Mutational analysis of a minibinder against a DUF2203 family protein

A phenylalanine set among the alanines and other aliphatic residues of a helix marked the binding site on the target, a DUF2203 family protein from a Chloroflexota bacterium. All structures and effects described here were computed, and none was measured by experiment.

Target sequence: MPAVDDPSEKLFDKAGADTLLPRLRTLIRSLQEVAASGPAFEGRERLAHAGRSNGSPDAAASVFRAAAEIQAVLEKIAGTGAILRDLATGLCDFPAVREGRPVYLCWRLGEDEVGWWHPRDTGVAGREPL

Starting 64-residue binder: MEEELYAFLRFLESSPVSRSVAVEIARMILELFEEVFGPRDAPDRRLFEELERVAERLEREADR

Here is the predicted structure of the unmutated complex.
């Protein structure tokens, strides 16, 4: 395995990052739905299916399907070059350069466009309007 | 089936997302595992312990 050649550091401008937002919204919402509905929905379904002891193929298969589904979504997010920072808010950073300095463009669910940036050393707390 | 979950755990350890998100995902799977198999399901204890180990490792890395 080569040393970290930071290929996840695809550099973005605002327009490039904005083109990803429809995909990112879909992908992040998928993860949130698993987190939000899992125990309540799957708990009831699991009790119905797993009325037997552990070792039920259906029960084991449901866990493995969930893991595989999550992995596929995470791989798609990573493939965009965006960095998901927080699942609950959908906070994403996009590697960028501003005035010759490495920064992040910044966006979260509920925002219509990538409208913020911050220095890499201050994080989202220091974000400023583009 | 078990091999697929171990592959998922290795995928999380190489993390394509931030470490804090990887931790949240690992814990989400742990919760699902516990609800599906329950605490009484001793035959799956190795997988549960592995999930816990990976989650703890990712959590330590996120703090760095």

That phenylalanine, target F64, met binder M1 and L5. The binder's first two helices covered the target surface from A59 to E75, and their connecting loop reached the target strand at L84 and R85. Each trial applied several mutations to the current lead, initially the starting design.

(1) Binding was evaluated for V36Y+F37V+D44G, which was predicted neither to help nor to hurt and was not kept. Binder V36 had rested against target R46, A59 and V63, whereas tyrosine only grazed this area. Binder V37 retained target A60 but lost V63, and position 44 stayed outside the interface. These contacts appeared to tolerate some loosening.

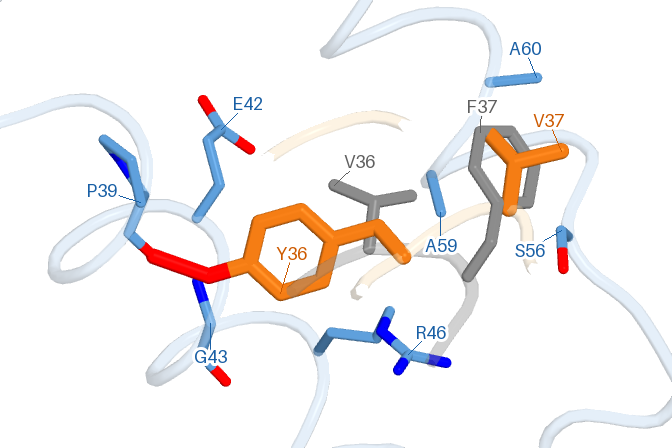
V36Y and F37V near target R46, A59 and A60, with old side chains in gray, new ones in orange and target residues in blue. Dashes in these pictures mark polar contacts in a single prediction; the discussion ignores those that don't recur across predictions.

(2) In our computational screen, V21R+F33W+V36L was predicted to weaken binding greatly. The variant could not be placed reliably on the target. Binder V21 had lain against target L84, R85 and D86, where a long, charged arginine may have fitted poorly. Added bulk at binder positions 33 and 36 could also have crowded target V63.

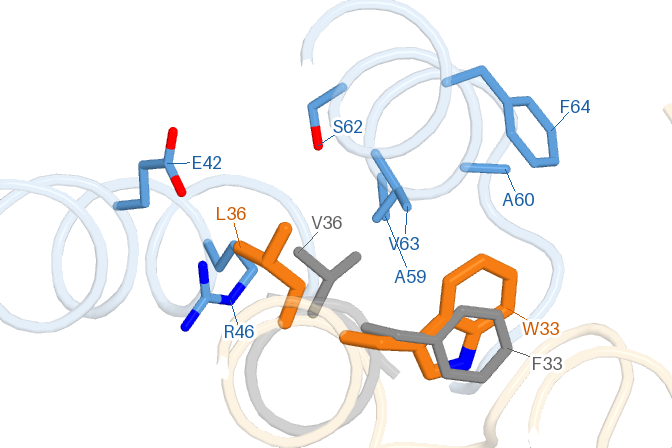
V36L and F33W, laid onto the earlier design's pose, near target A59, V63 and F64.

(3) I25W+E35Y+F37T was flagged as probably binding more loosely than the current lead. No dependable pose emerged. Binder I25 had contacted target I70 and L74, an aliphatic patch that may have lacked room for tryptophan, although the other mutations also altered residues that had touched the target.

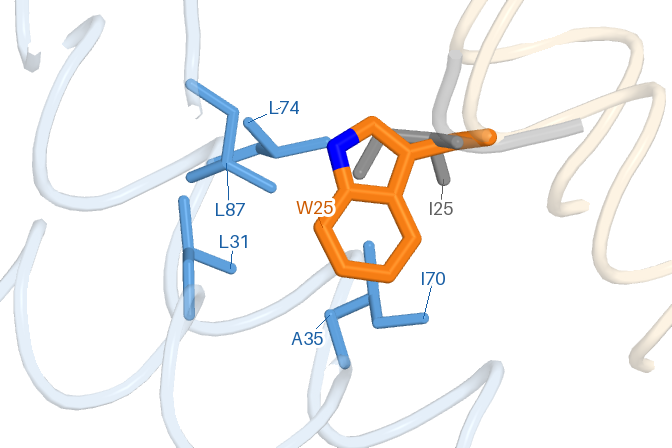
I25W beside target L31, I70 and L74.

(4) Evaluation of E4R+V21N+E35P predicted severe harm to binding. The binding mode was unresolved. Asparagine put a polar amide where valine had covered the target strand, and proline may have distorted the end of the binder's second helix. Binder E4 had only brushed target F64.

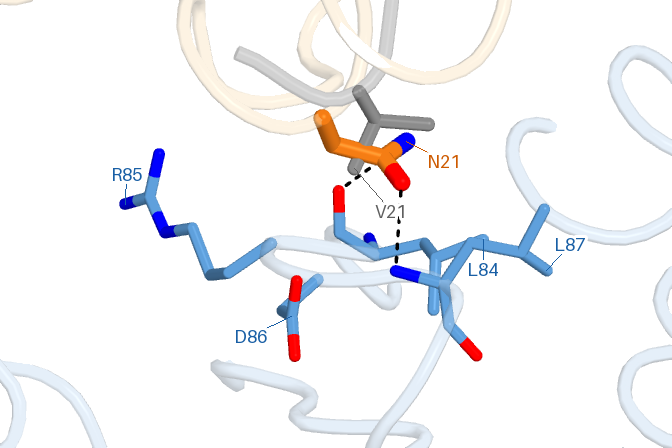
V21N beside target L84, R85 and D86.

(5) The screen predicted weaker binding for F11V+F33W+D41E. Binder F11 had spanned target Q71, L74 and E75, a reach that valine probably lacked, and binder D41 had touched target N54. F33W had now appeared in two weakened variants, but with no reliable pose and other mutations present, its role remained uncertain.

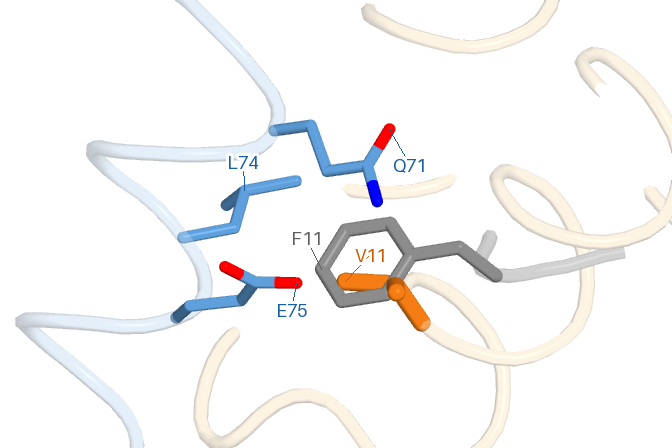
F11V facing target Q71, L74 and E75.

(6) E4H+P16R+R19K was flagged as a probable gain in binding and became the current lead. Binder R16 lay against target A78, as proline had, while neither H4 nor K19 made a steady contact. Arginine might have loosened the loop or complemented nearby target E75, but the contacts did not explain the gain.

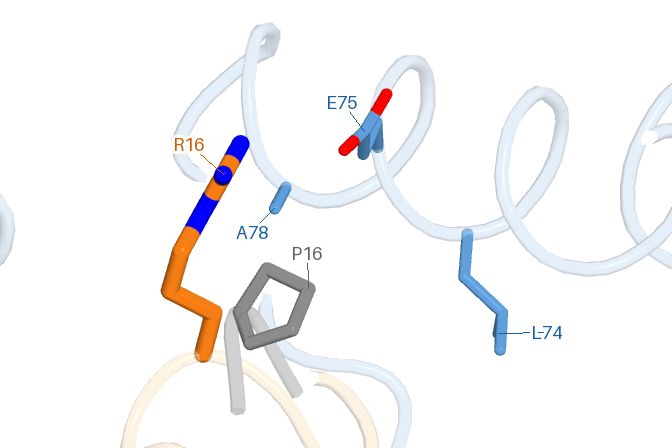
P16R near target L74, E75 and A78.

(7) Binding was evaluated for M1L+F8M+R16M, which was predicted to hurt it. Binder L1 largely withdrew from target F64. Binder M8 retained target A67, I70 and Q71, and M16 retained target A78. Poorer coverage of F64, greater flexibility at position 8 or the lost charge at position 16 could each have contributed.

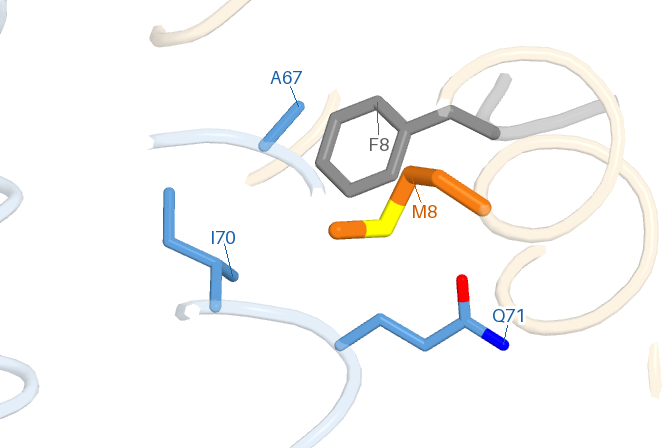
F8M against target A67, I70 and Q71.

(8) In the screen, L5P+F8A+S18Q was predicted to weaken binding. No trustworthy complex was obtained. Proline probably disturbed the first helix where it met target F64, and alanine removed most of the side chain facing target I70. Glutamine may have been too long to reproduce the hydrogen bond from binder S18 to the backbone of target L84.

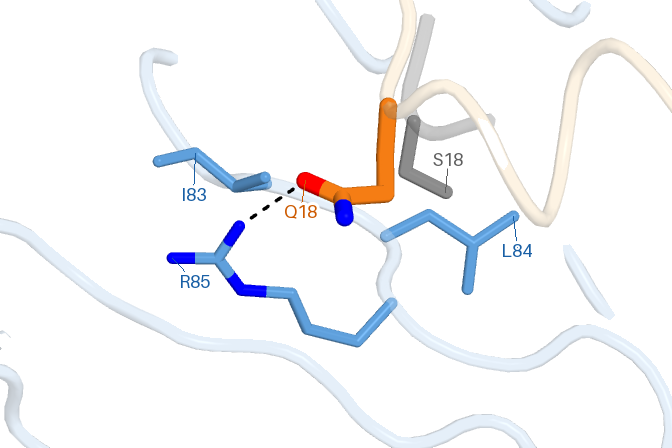
S18Q beside target I83, L84 and R85.

(9) F8I+M28I+L32N+F33L was predicted to bind more tightly than the current lead and replaced it. Binder I8 kept the contacts of phenylalanine and added a hydrogen bond from its backbone to target Q71. Binder N32 reached target G38 and P39 and hydrogen-bonded to the backbone of A40, suggesting that a small amide suited this stretch. Binder I28 made only light contacts, and L33 lost target F64. The new hydrogen bonds may have outweighed these losses.

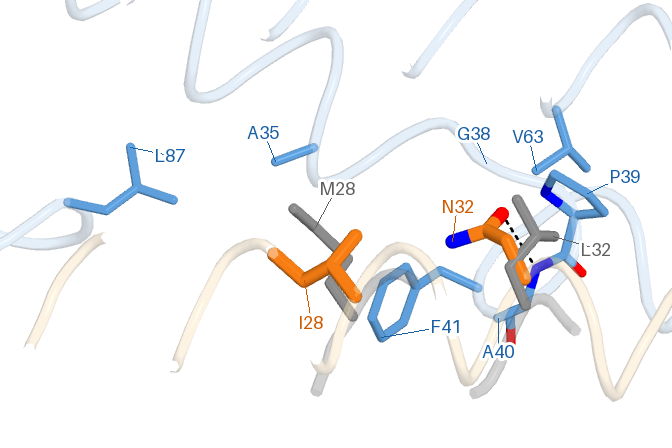
L32N and M28I near target A35, P39, A40 and F41.

(10) On evaluation, A7R+V21M+E24R sharply reduced predicted binding. Replacing binder E24 removed a negative charge near target D86, yet no reliable pose remained. This was the third large loss involving binder V21, suggesting that the target strand favored a compact, branched side chain, although no trial isolated that position.

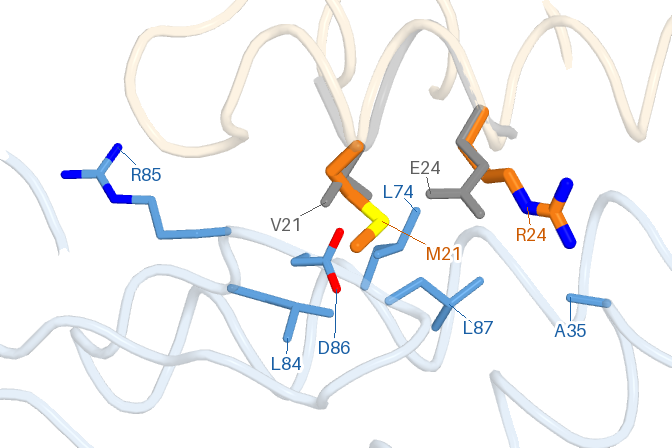
V21M and E24R near target L84, R85, D86 and L87.

(11) The screen predicted much weaker binding for H4W+L5Y+S20E+L33V. The variant's placement was uncertain. Two large aromatic residues may have crowded target F64, which binder H4 and L5 had both contacted. Glutamate also replaced the serine that had hydrogen-bonded to the backbone of target R85, and may have been repelled by target D86.

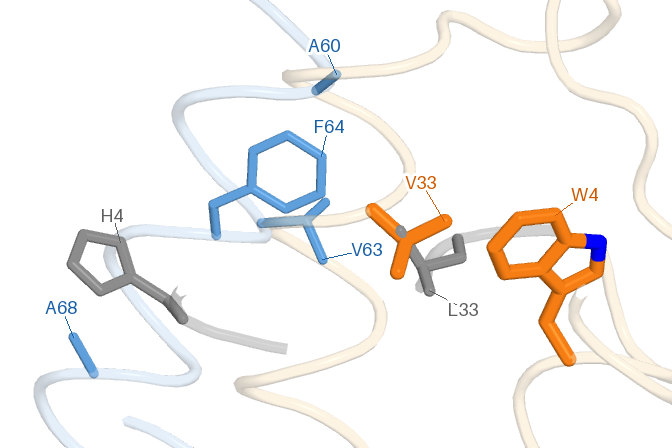
H4W and L33V, laid onto the earlier design's pose, near target V63, F64 and A68.

(12) H4W+L5V+E35F was flagged as likely to bind far more loosely than the current lead. Binder F35 still touched target P39 and A40 but could not form the salt bridge that glutamate had made with target R44. Binder W4 added target A67 and V5 retained target F64, while binder I8 lost target I70. The additional nonpolar contacts apparently did not compensate.

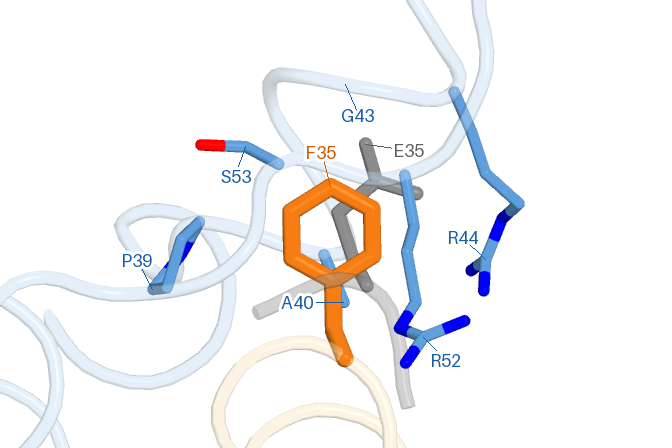
E35F near target P39, A40 and R44.

(13) Binding was evaluated for E24D+L33F+F37V, which was predicted to help and was carried forward. Restoring binder F33 recovered contact with target F64 alongside V63, a plausible benefit of a larger ring on this hydrophobic surface. Binder D24 lost target L87 and stayed near the like-charged D86, while binder V37 only skimmed target A60. Individual contributions could not be separated.

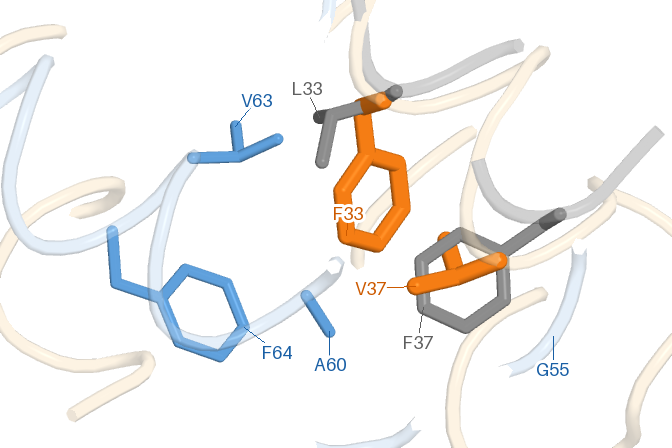
L33F and F37V near target A60, V63 and F64.

(14) In the screen, Y6R+F11L+S18G+V36F was predicted to strengthen binding, and it became the current lead. The binder shifted, with F36 lying across target G55, A59, A60 and V63, whose mostly small side chains probably left room for a ring. Binder G18 exchanged the serine's side-chain hydrogen bond to target L84 for one between the two backbones. Binder L11 retained target L74 and E75, and R6 made no steady contact. Binder H4 gained a hydrogen bond to target Q71, while E2 and L5 left target F64.

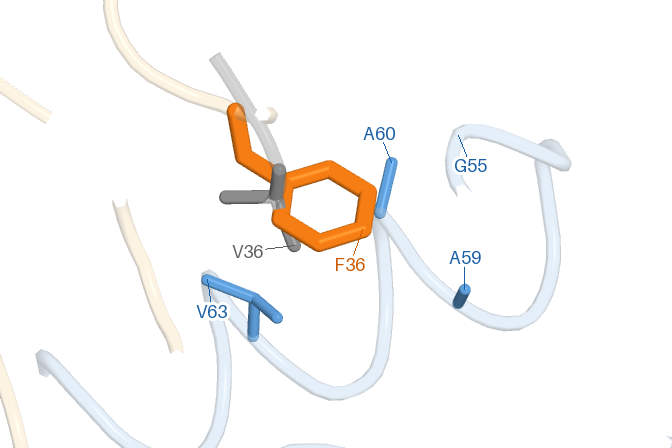
V36F, with the old binder laid onto the new pose, against target G55, A59, A60 and V63.

(15) L12A+S15G+V17I+V54A was flagged as probably much looser than the current lead. Binder I17 reached target L74, but A12 lost the leucine's faint contact with it, and binder I8 lost target I70. Binder G15 still grazed target I83, and position 54 remained outside the interface. These modest changes did not readily explain so large a loss; three smaller residues may have destabilized the binder itself.

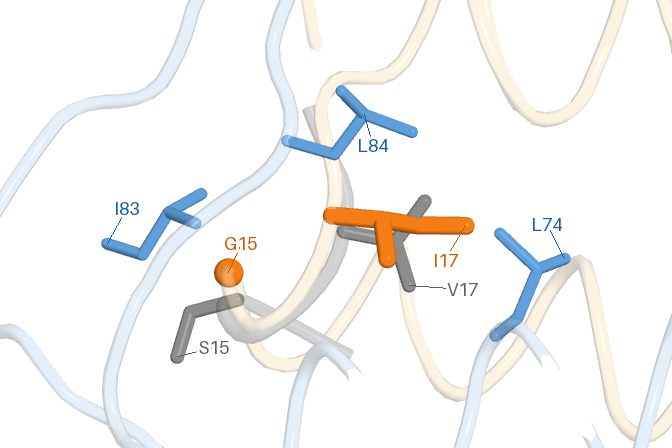
V17I and S15G near target L74, I83 and L84.

(16) Evaluation of L12F+V17I+I29M predicted improved binding, and the mutations were kept. Binder F12 and I17 both settled against target L74, and M29 against target I70, where the previous residues had made only glancing contacts. Binder I25 also gained target I70. Because trial 15 shared V17I, the opposite outcomes pointed to the accompanying mutations, consistent with a benefit from fuller hydrophobic packing.

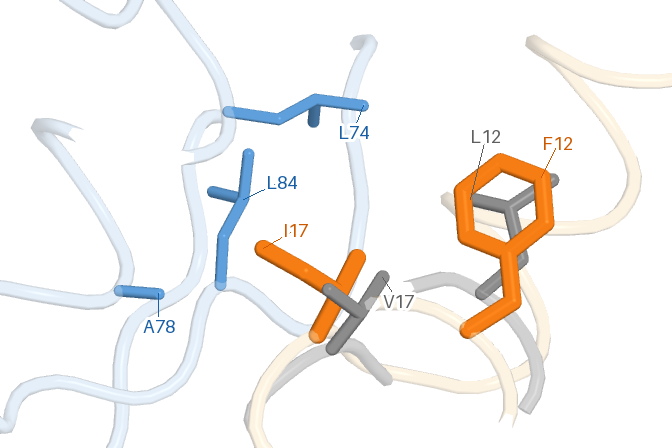
V17I and L12F near target L74, A78 and L84.

The design from trial 16 was the best overall, with a confidently modelled interface and far better predicted binding than the start. It carried E4H+Y6R+F8I+F11L+L12F+P16R+V17I+S18G+R19K+E24D+M28I+I29M+L32N+V36F+F37V.

Final sequence: MEEHLRAILRLFESSRIGKSVAVDIARIMLENFEEFVGPRDAPDRRLFEELERVAERLEREADR

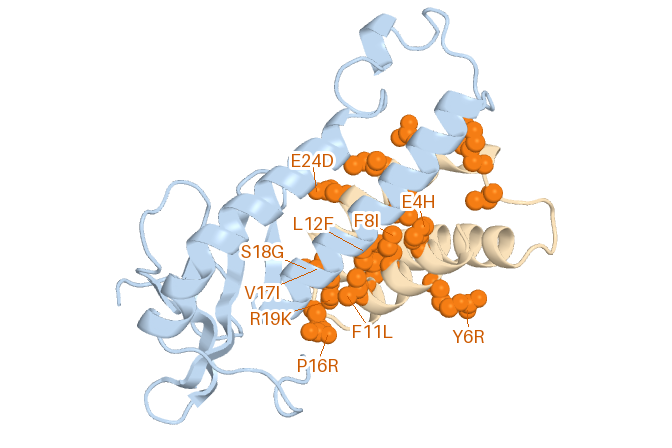
The final complex, with the target in pale blue, the binder in pale orange and side chains that differ from the start as orange spheres.

The predictions favored continuous hydrophobic coverage of the target's helical face, although every preference was inferred from combined mutations. Aliphatic side chains at binder positions 8, 25 and 29 covered target I70, while binder L11, F12 and I17 gathered around target L74. Phenylalanines at positions 33 and 36 suited the alanine-rich surface around target V63, and binder M1 covered target F64. At the target strand, the favored combination was glycine at position 18, bonded backbone to backbone with L84, and a compact valine at position 21. Hydrogen bonds from binder H4 to target Q71 and from binder R16 to the backbone of target A78 supplemented this packing.

The predictions disfavored combinations that replaced binder V21, placed tryptophan at positions 4, 25 or 33, introduced proline into the interface helices, or trimmed positions 8 or 12 to alanine.